User: The target is a Chitinophaga RES domain-containing protein: MLVYRIVHKKYAGQLYASGFSGRFNSEGKKVIYTAGSIALGMLENLVHRNGAGFNEDFRIMVIYVPDTLEVLYIQKQDLPKRWNIDHDYTLTQPLGDRWYDEGRYPVLKAPSAVVPQEYNYILNIQHTLFKEIKLVDTLPFFADKRIDDIITHYKK
The starting minibinder is: HRRLSSQELLRVANELIARAFSLPPGSPRREEILEDIAEVFATLKAALDSGQWGGPVSFTEEQRQRLDRIIERARQ

Predicted complex (target, then binder):
Amino acid sequence: MLVYRIVHKKYAGQLYASGFSGRFNSEGKKVIYTAGSIALGMLENLVHRNGAGFNEDFRIMVIYVPDTLEVLYIQKQDLPKRWNIDHDYTLTQPLGDRWYDEGRYPVLKAPSAVVPQEYNYILNIQHTLFKEIKLVDTLPFFADKRIDDIITHYKK
Amino acid sequence: HRRLSSQELLRVANELIARAFSLPPGSPRREEILEDIAEVFATLKAALDSGQWGGPVSFTEEQRQRLDRIIERARQ
Repeated sequence: MLVYRIVHKKYAGQLYASGFSGRFNSEGKKVIYTAGSIALGMLENLVHRNGAGFNEDFRIMVIYVPDTLEVLYIQKQDLPKRWNIDHDYTLTQPLGDRWYDEGRYPVLKAPSAVVPQEYNYILNIQHTLFKEIKLVDTLPFFADKRIDDIITHYKK
Repeated sequence: HRRLSSQELLRVANELIARAFSLPPGSPRREEILEDIAEVFATLKAALDSGQWGGPVSFTEEQRQRLDRIIERARQ
């Protein structure tokens, strides 16, 4: 299957994990967050960038995850209420840290905090099977003023 | 009238994005598709900001007609 990550071109050339904390990982865990579709990834970035928009410095990473890799699936029903409140990861980090520390599955499939009917795929770069996950393309992002102006249109 | 959902519009956005990548930069058809993508994303962002994802989103009649045409074009 293909998964997608929209990042600044400086970071788009390789599968790199910063170790910064996220919704499903504590600080120091080496993971990559991806979206199940380009449009989901774009929408998530618009929400998280607080109206910063997109420009020509951004890339869409196209990442191949072989169907033979095992995926731990966290369903929406397995999450507590209000699990996706901004900046409060205390409800979700323990689940992601357990997945990471057990090292059984290279991929965690979890609901998107922005669109819970859609999925993020979180990749453990230190899993022994991570070498089977490949960056297969890097697409230029659409540097389009109409897309960049989305937030200002709807605030009015 | 068919009811448009935010989930259906997200699928349409993905189809339009794929088509835009198949076309030469600066072509008239690609520019038209980029306008359609912008309209769909504006609609989706408004649904998220208002907490109305999956529910009814307020449309002007003009916005609704544009979205209907965008969906038709995406299926061609």
Where do they meet?

Advisor: Binder helices 1 and 2 cover a hydrophobic patch including target Ala39, Met42, Leu43 and Phe142, bordered by polar target residues Ser37, Gln117, Glu118 and Arg146. All structures and outcomes here are computed, not measured. I mark the target's residues as such; the others are the binder's.

User: What do Ser6 to Met, Asn14 to Asp, Glu31 to Asp and Ala38 to Lys do?

Advisor: Ser6 has no steady contact, Asn14 hydrogen-bonds to target Ser37 and the Ile38 and Ala39 backbone, and Glu31 and Ala38 meet target Arg146. Predicted binding is stronger, making this the current lead. Met6 reaches target Val115 and Lys38 target Ile147, while Asp31 keeps the salt bridge. Asp14 retains the hydrogen bonds, and its charge may suit the start of the target helix, though no mutation earns sole credit.

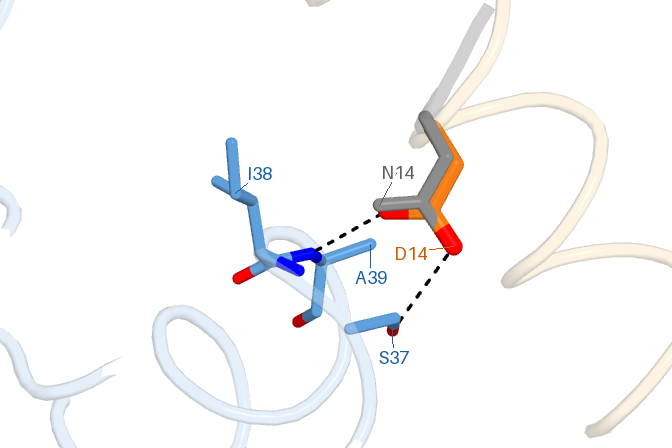
Asn14 to Asp beside target Ser37, Ile38 and Ala39, with the old side chain gray, the new orange and the target blue. The close-ups each come from a single predicted structure, whose polar contacts are dashed; the text goes by what most predictions agree on, which may be fewer bonds.

User: And Gln7 to Ser, Leu10 to Arg and Trp53 to Tyr?

Advisor: Gln7 hydrogen-bonds to target Gln117 and Glu118, Leu10 nestles among target Ala39, Leu40, Leu43 and Val115, and Trp53 touches target Val114. Predicted binding is much weaker. The binder shifts, and Ser7 and Tyr53 only graze the target. Arg10 pairs with target Glu118, apparently a poor trade for lost packing.

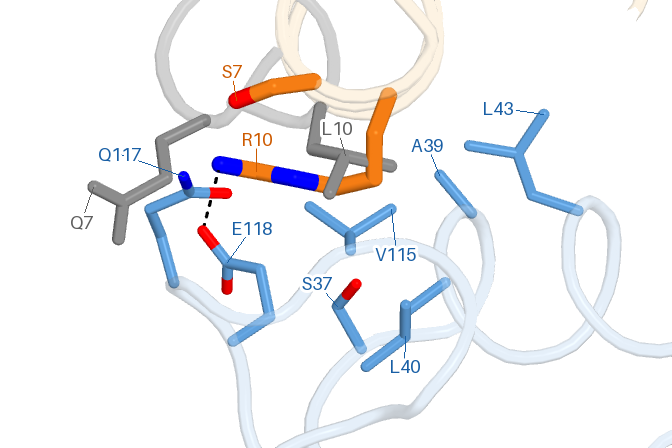
Leu10 to Arg and Gln7 to Ser near target Leu43, Gln117 and Glu118.

User: What about Leu10 to Val, Phe21 to Leu and Phe41 to Asn?

Advisor: Leu10 fills that pocket, Phe21 rests on target Ile60, Leu139 and Phe142, and Phe41 covers target Ala39, Met42 and Leu43. The variant is predicted to bind far worse. No reliable arrangement emerges, plausibly because three hydrophobic anchors shrink together.

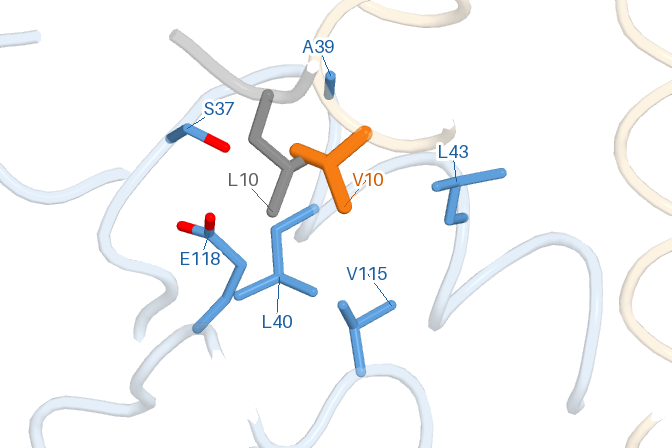
Leu10 to Val among target Ala39, Leu40 and Leu43.

User: Gln7 to Met, Leu10 to Ala and Glu35 to Ala?

Advisor: Gln7 and Leu10 both contact target Glu118, while Glu35 brushes target Arg146. Predicted binding is far weaker. The placement is uncertain, perhaps because methionine cannot replace glutamine's hydrogen bonds and alanine underfills the pocket.

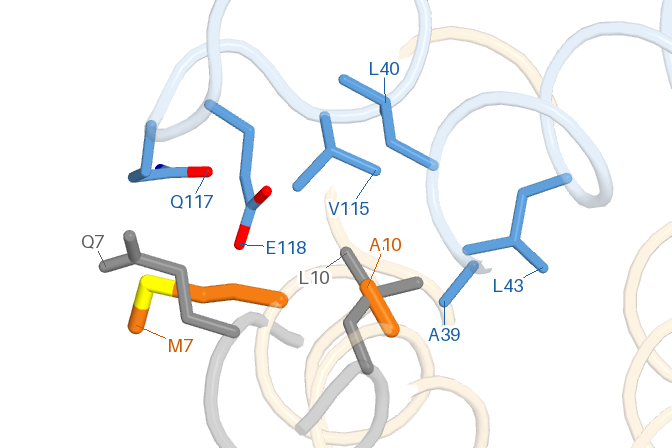
Leu10 to Ala and Gln7 to Met near target Leu40, Gln117 and Glu118.

User: How does the step with Glu35 to Asp, Phe41 to Gln and Asp49 to Leu fare?

Advisor: Glu35 skims target Arg146, Phe41 covers the central patch, and Asp49 has no lasting partner. This is predicted to bind much worse. Asp35 forms a salt bridge with target Arg146, and Leu49 stays free. Gln41 hydrogen-bonds to the target Ala39 backbone but loses target Leu43, suggesting that polar contacts cannot replace the ring.

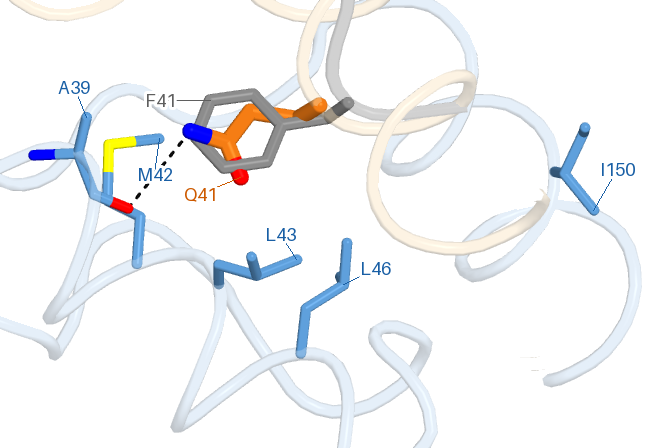
Phe41 to Gln beside target Ala39, Met42 and Leu43.

User: Asp14 to Ala, Lys45 to Ser, Ala46 to Ser and Leu48 to Asp?

Advisor: Asp14 bonds around target Ser37, Lys45 touches target Leu46, Ala46 target Tyr154, and Leu48 target Leu43 and Val114. Predicted binding is much weaker, with no dependable pose. Lost hydrogen bonds and a charge facing hydrophobic surface could both contribute.

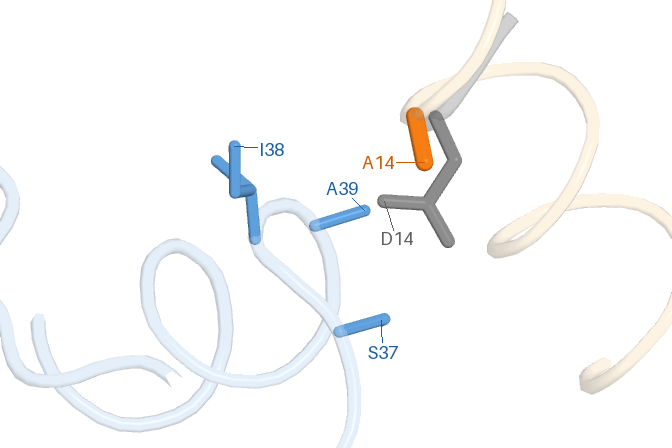
Asp14 to Ala, overlaid on the earlier pose, by target Ser37, Ile38 and Ala39.

User: What of Met6 to Asp, Arg30 to Ile and Phe41 to Trp?

Advisor: Met6 lies on target Val115, Arg30 grazes target Phe142 and Asp144, and Phe41 sits against target Met42. The design is predicted to bind far worse. Its pose is unresolved; tryptophan may be too bulky, and aspartate probably suits a valine neighbour poorly.

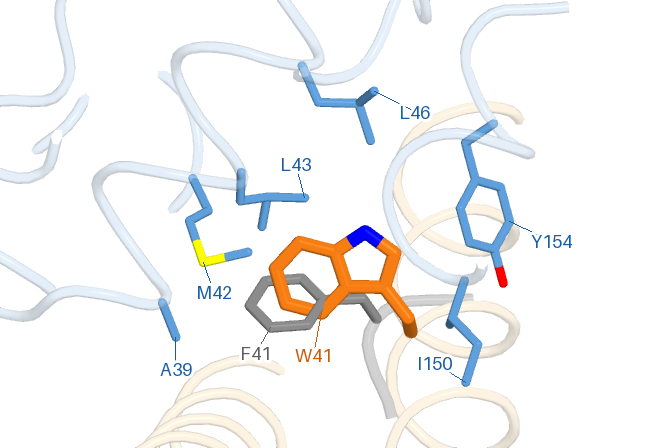
Phe41 to Trp near target Met42, Leu43 and Ile150.

User: Met6 to Ser, Ala13 to Thr, Asp14 to Ser and Lys38 to Ala?

Advisor: Met6 meets target Val115, Ala13 brushes target Ala39, Asp14 bonds around target Ser37, and Lys38 touches target Ile147. Predicted binding is far weaker. Thr13 gains packing against target Ala39 and Ala38 against target Ile150, but both serines hardly reach the target. Losing Asp14's hydrogen bonds is a likely cost.

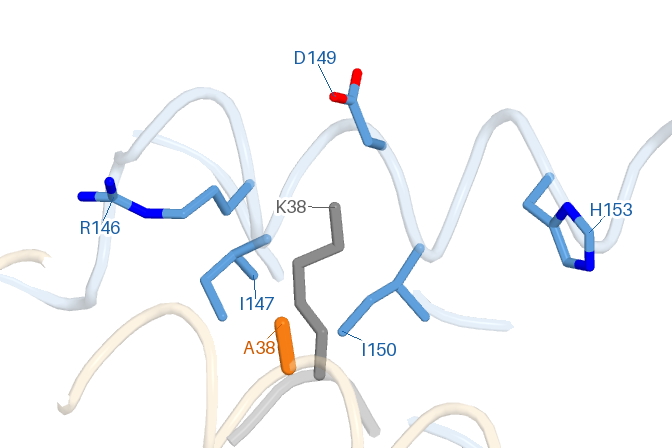
Lys38 to Ala beside target Arg146, Ile147 and Ile150.

User: And Leu10 to Phe, Glu35 to Gln and Lys45 to Ile?

Advisor: Leu10 occupies its pocket, Glu35 skims target Arg146, and Lys45 contacts target Leu46. Much weaker predicted binding follows. Gln35 changes little and Ile45 finds target Tyr154. Phe10 keeps part of the pocket, but Met6's contact and Gln7's hydrogen bonds disappear, as though the ring displaces its neighbours.

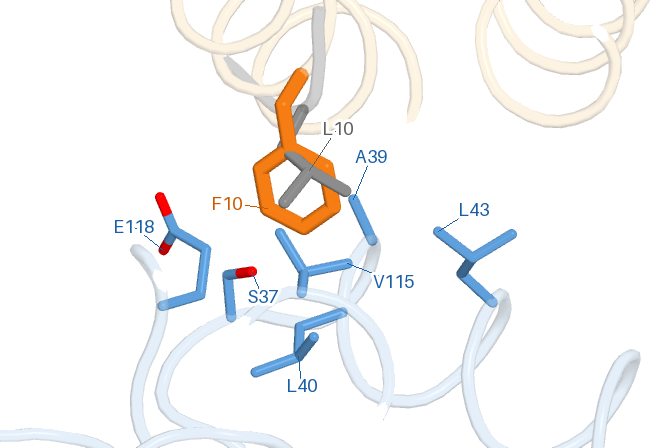
Leu10 to Phe among target Leu40, Leu43 and Val115.

User: Gln7 to His, Arg30 to Ile and Gly54 to Ile?

Advisor: Gln7 and the Gly54 backbone hydrogen-bond to target Gln117, and Arg30 grazes target Phe142. This is predicted to bind worse. His7 keeps the bond to target Glu118, but neither isoleucine holds a contact. The missing bonds to target Gln117 may explain the decline.

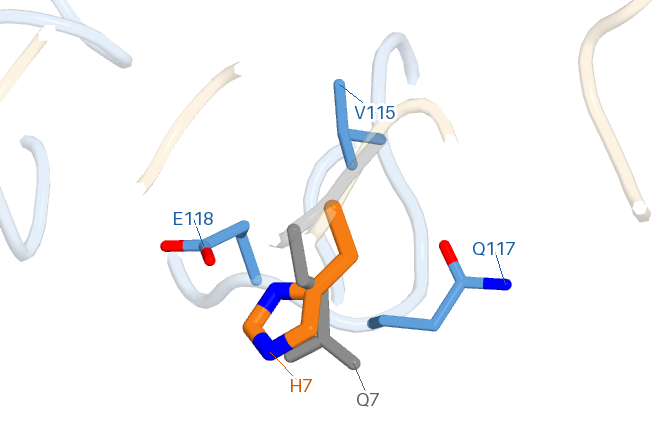
Gln7 to His beside target Gln117 and Glu118.

User: What happens with Arg11 to Met, Phe21 to Gln and Leu48 to Ala?

Advisor: Arg11 bonds to target Ser37 and Glu118, Phe21 covers target Ile60, Leu139 and Phe142, and Leu48 meets target Leu43 and Val114. Predicted binding is weaker. Met11 disengages, Gln21 keeps only target Phe142, and Ala48 makes glancing contact. These losses seem to outweigh a new salt bridge from Arg30 to target Asp144.

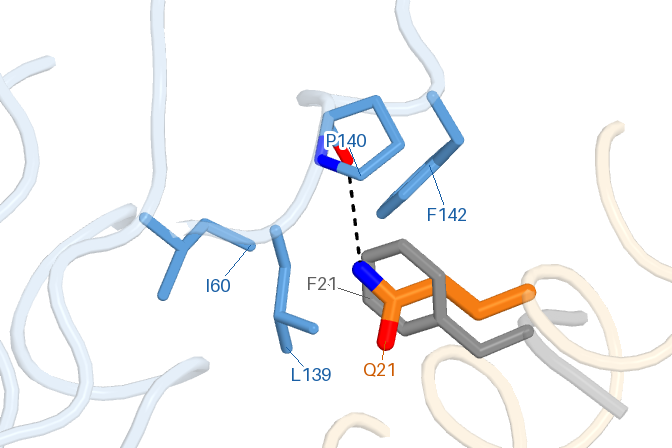
Phe21 to Gln near target Ile60, Leu139 and Phe142.

User: Leu34 to Gly, Leu44 to Glu and Gly55 to Asn?

Advisor: Leu34 lies against target Phe142, Asp144 and Ile147, Leu44 against target Leu43, and Gly55 is free. The variant is predicted to bind much worse and cannot be placed reliably. Glycine probably costs packing and helix stability, while glutamate puts charge beside a leucine.

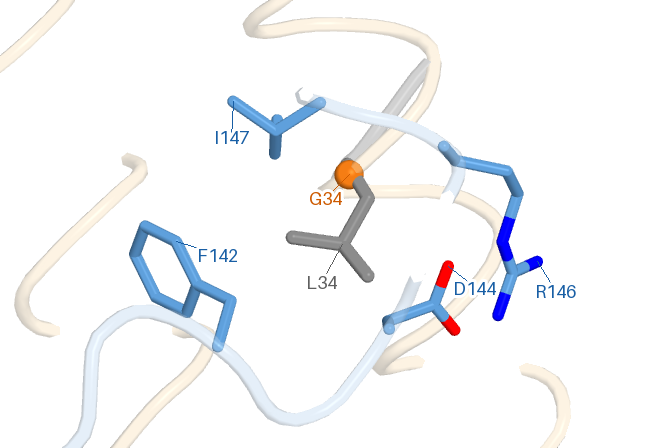
Leu34 to Gly, overlaid on the earlier pose, near target Phe142, Asp144 and Ile147.

User: How about Lys45 to Leu, Trp53 to Val and Gln63 to Arg?

Advisor: Lys45 touches target Leu46, Trp53 target Val114, and Gln63 nothing consistently. This step is predicted to bind better and becomes the current lead. Leu45 spans target Leu43, Leu46 and Tyr154, whereas Val53 and Arg63 only brush the target. Broader hydrophobic packing is the likeliest reason, although that mutation is not isolated.

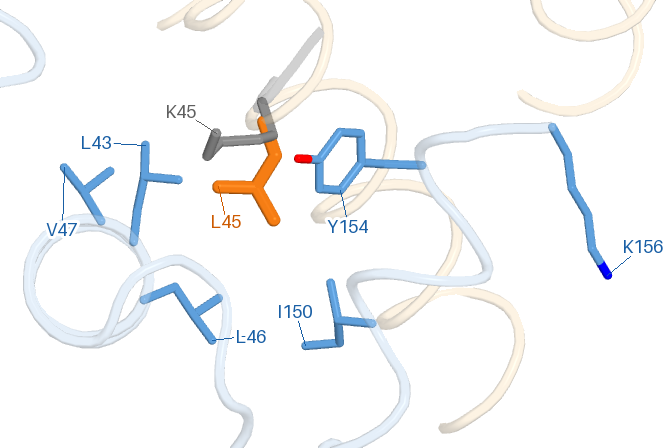
Lys45 to Leu among target Leu43, Leu46 and Tyr154.

User: Arg30 to Asp, Asp31 to Ala, Lys38 to Ala and Val53 to Trp?

Advisor: In the current lead, Arg30 rests on target Phe142, Asp31 sits near target Asp144, Lys38 hydrogen-bonds to the target Arg146 backbone, and Val53 skims target Val114. Predicted binding is weaker. Trp53 regains packing there, but Asp30 loses contact, Ala31 scarcely makes any, and Ala38 keeps only target Ile150. Removing the long basic side chains may cost more than relieving repulsion between aspartates gains.

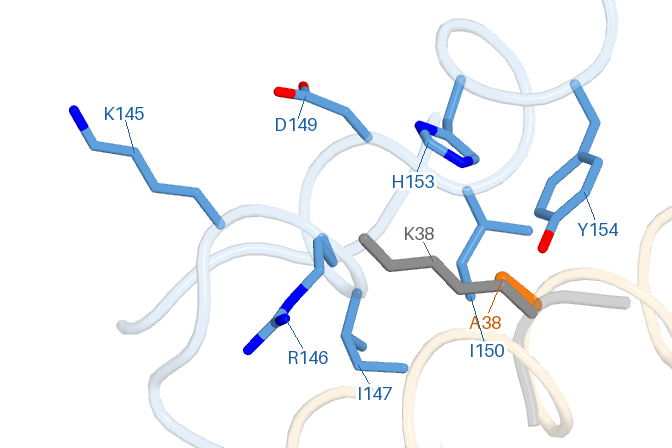
Lys38 to Ala near target Arg146 and Ile150.

User: And Gln7 to Leu, Ala13 to Trp and Lys38 to Glu?

Advisor: Gln7 bonds to target Gln117 and Glu118, Ala13 grazes target Ala39, and Lys38 lies along target Arg146 and Ile150. Predicted binding is far weaker. Without a trustworthy pose, lost hydrogen bonds and crowding by tryptophan are only possibilities.

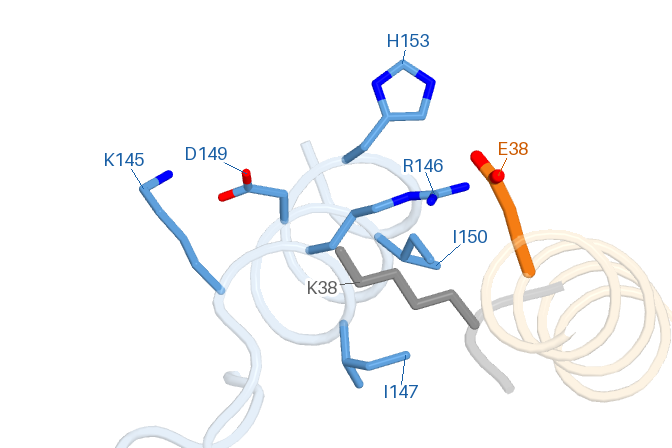
Lys38 to Glu beside target Arg146, Asp149 and Ile150.

User: Leu10 to Lys, Ala13 to Ile, Ala20 to Gln and Leu44 to Arg?

Advisor: Both leucines contact target Leu43, Ala13 brushes target Ala39, and Ala20 meets target Phe142. This is predicted to bind far worse. No clear placement appears, plausibly because two charges now face the hydrophobic patch.

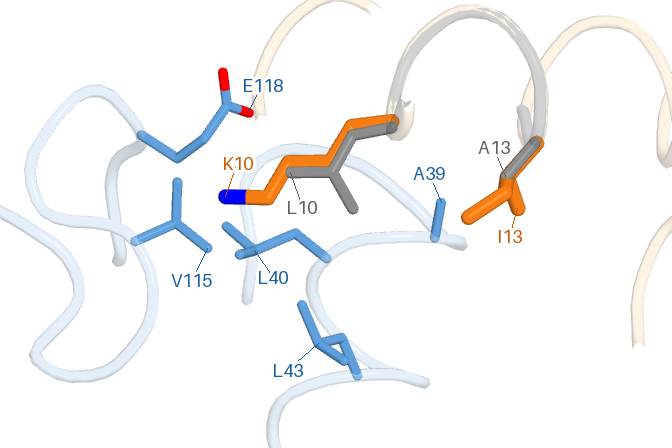
Leu10 to Lys and Ala13 to Ile, overlaid on the earlier pose, by target Ala39, Leu40 and Leu43.

User: What about Arg30 to Lys, Leu44 to Lys and Arg66 to Lys?

Advisor: Arg30 touches target Phe142, Leu44 target Leu43, and Arg66 has no steady partner. Predicted binding is much weaker, and the pose is uncertain. The arginine swaps are conservative, so suspicion falls on the charge at position 44.

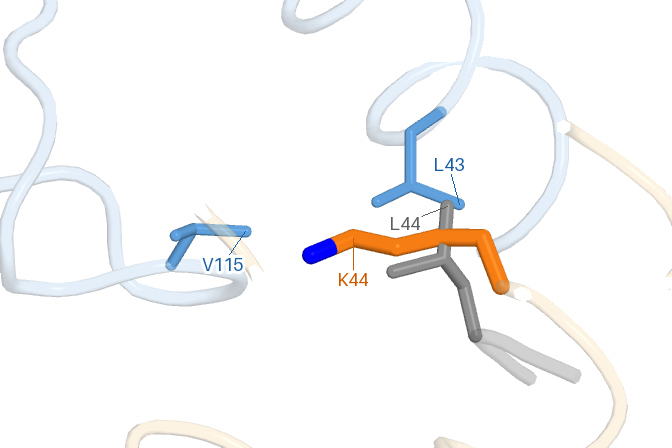
Leu44 to Lys near target Leu43 and Val115.

User: Ser5 to Thr, Ala46 to Leu and Val57 to Ile?

Advisor: Ala46 just reaches target Tyr154; the other two hold no contact. Predicted binding is stronger, so this becomes the current lead. The binder's Leu46 settles against target Tyr154 and Lys155, and Asp31 gains packing against target Arg146. Thr5 and Ile57 remain free, which points to leucine's longer reach as the probable cause.

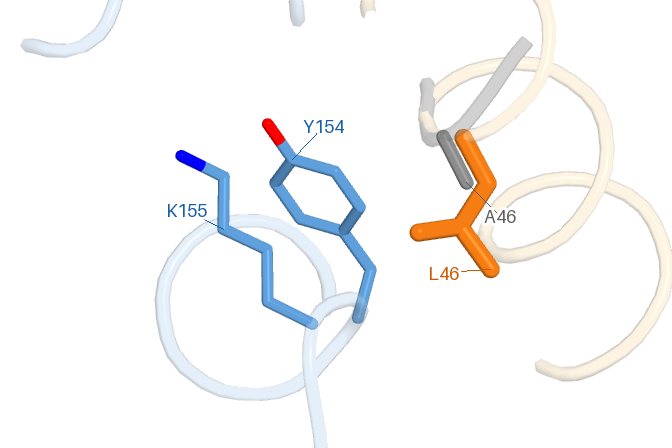
Ala46 to Leu beside target Tyr154 and Lys155.

User: Which design is best overall?

Advisor: That one, carrying Thr5, Met6, Asp14, Asp31, Lys38, Leu45, Leu46, Val53, Ile57 and Arg63. It is predicted to bind far better than the start: HRRLTMQELLRVADELIARAFSLPPGSPRRDEILEDIKEVFATLLLALDSGQVGGPISFTEERRQRLDRIIERARQ

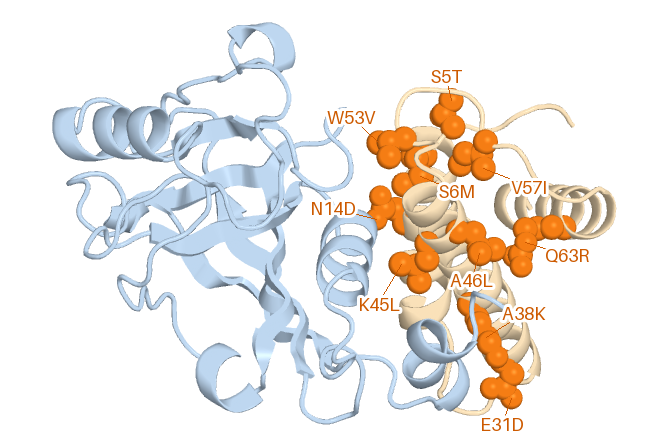
The final complex, with the target pale blue, the binder pale orange and side chains that differ from the start as orange spheres.

User: What does this target want from a binder?

Advisor: The predictions favor a closely fitted hydrophobic core: Leu10, Phe41, Leu44 and Leu48 around target Ala39 to Leu43, and Ile17, Phe21 and Leu34 around target Phe142. Leucines at binder positions 45 and 46 extend it toward target Tyr154, and Met6 covers target Val115.

At the rim, they favor polar partners: Gln7 for target Gln117 and Glu118, Arg11 and Asp14 around target Ser37, and Asp31, Glu35 and Lys38 along target Arg146.

Because the mutations come in groups, individual preferences remain inferences. Still, the predictions argue against charge at binder positions 10, 44 and 48, against resizing Leu10 or Phe41, and against stripping the hydrogen bonds from positions 7 and 14.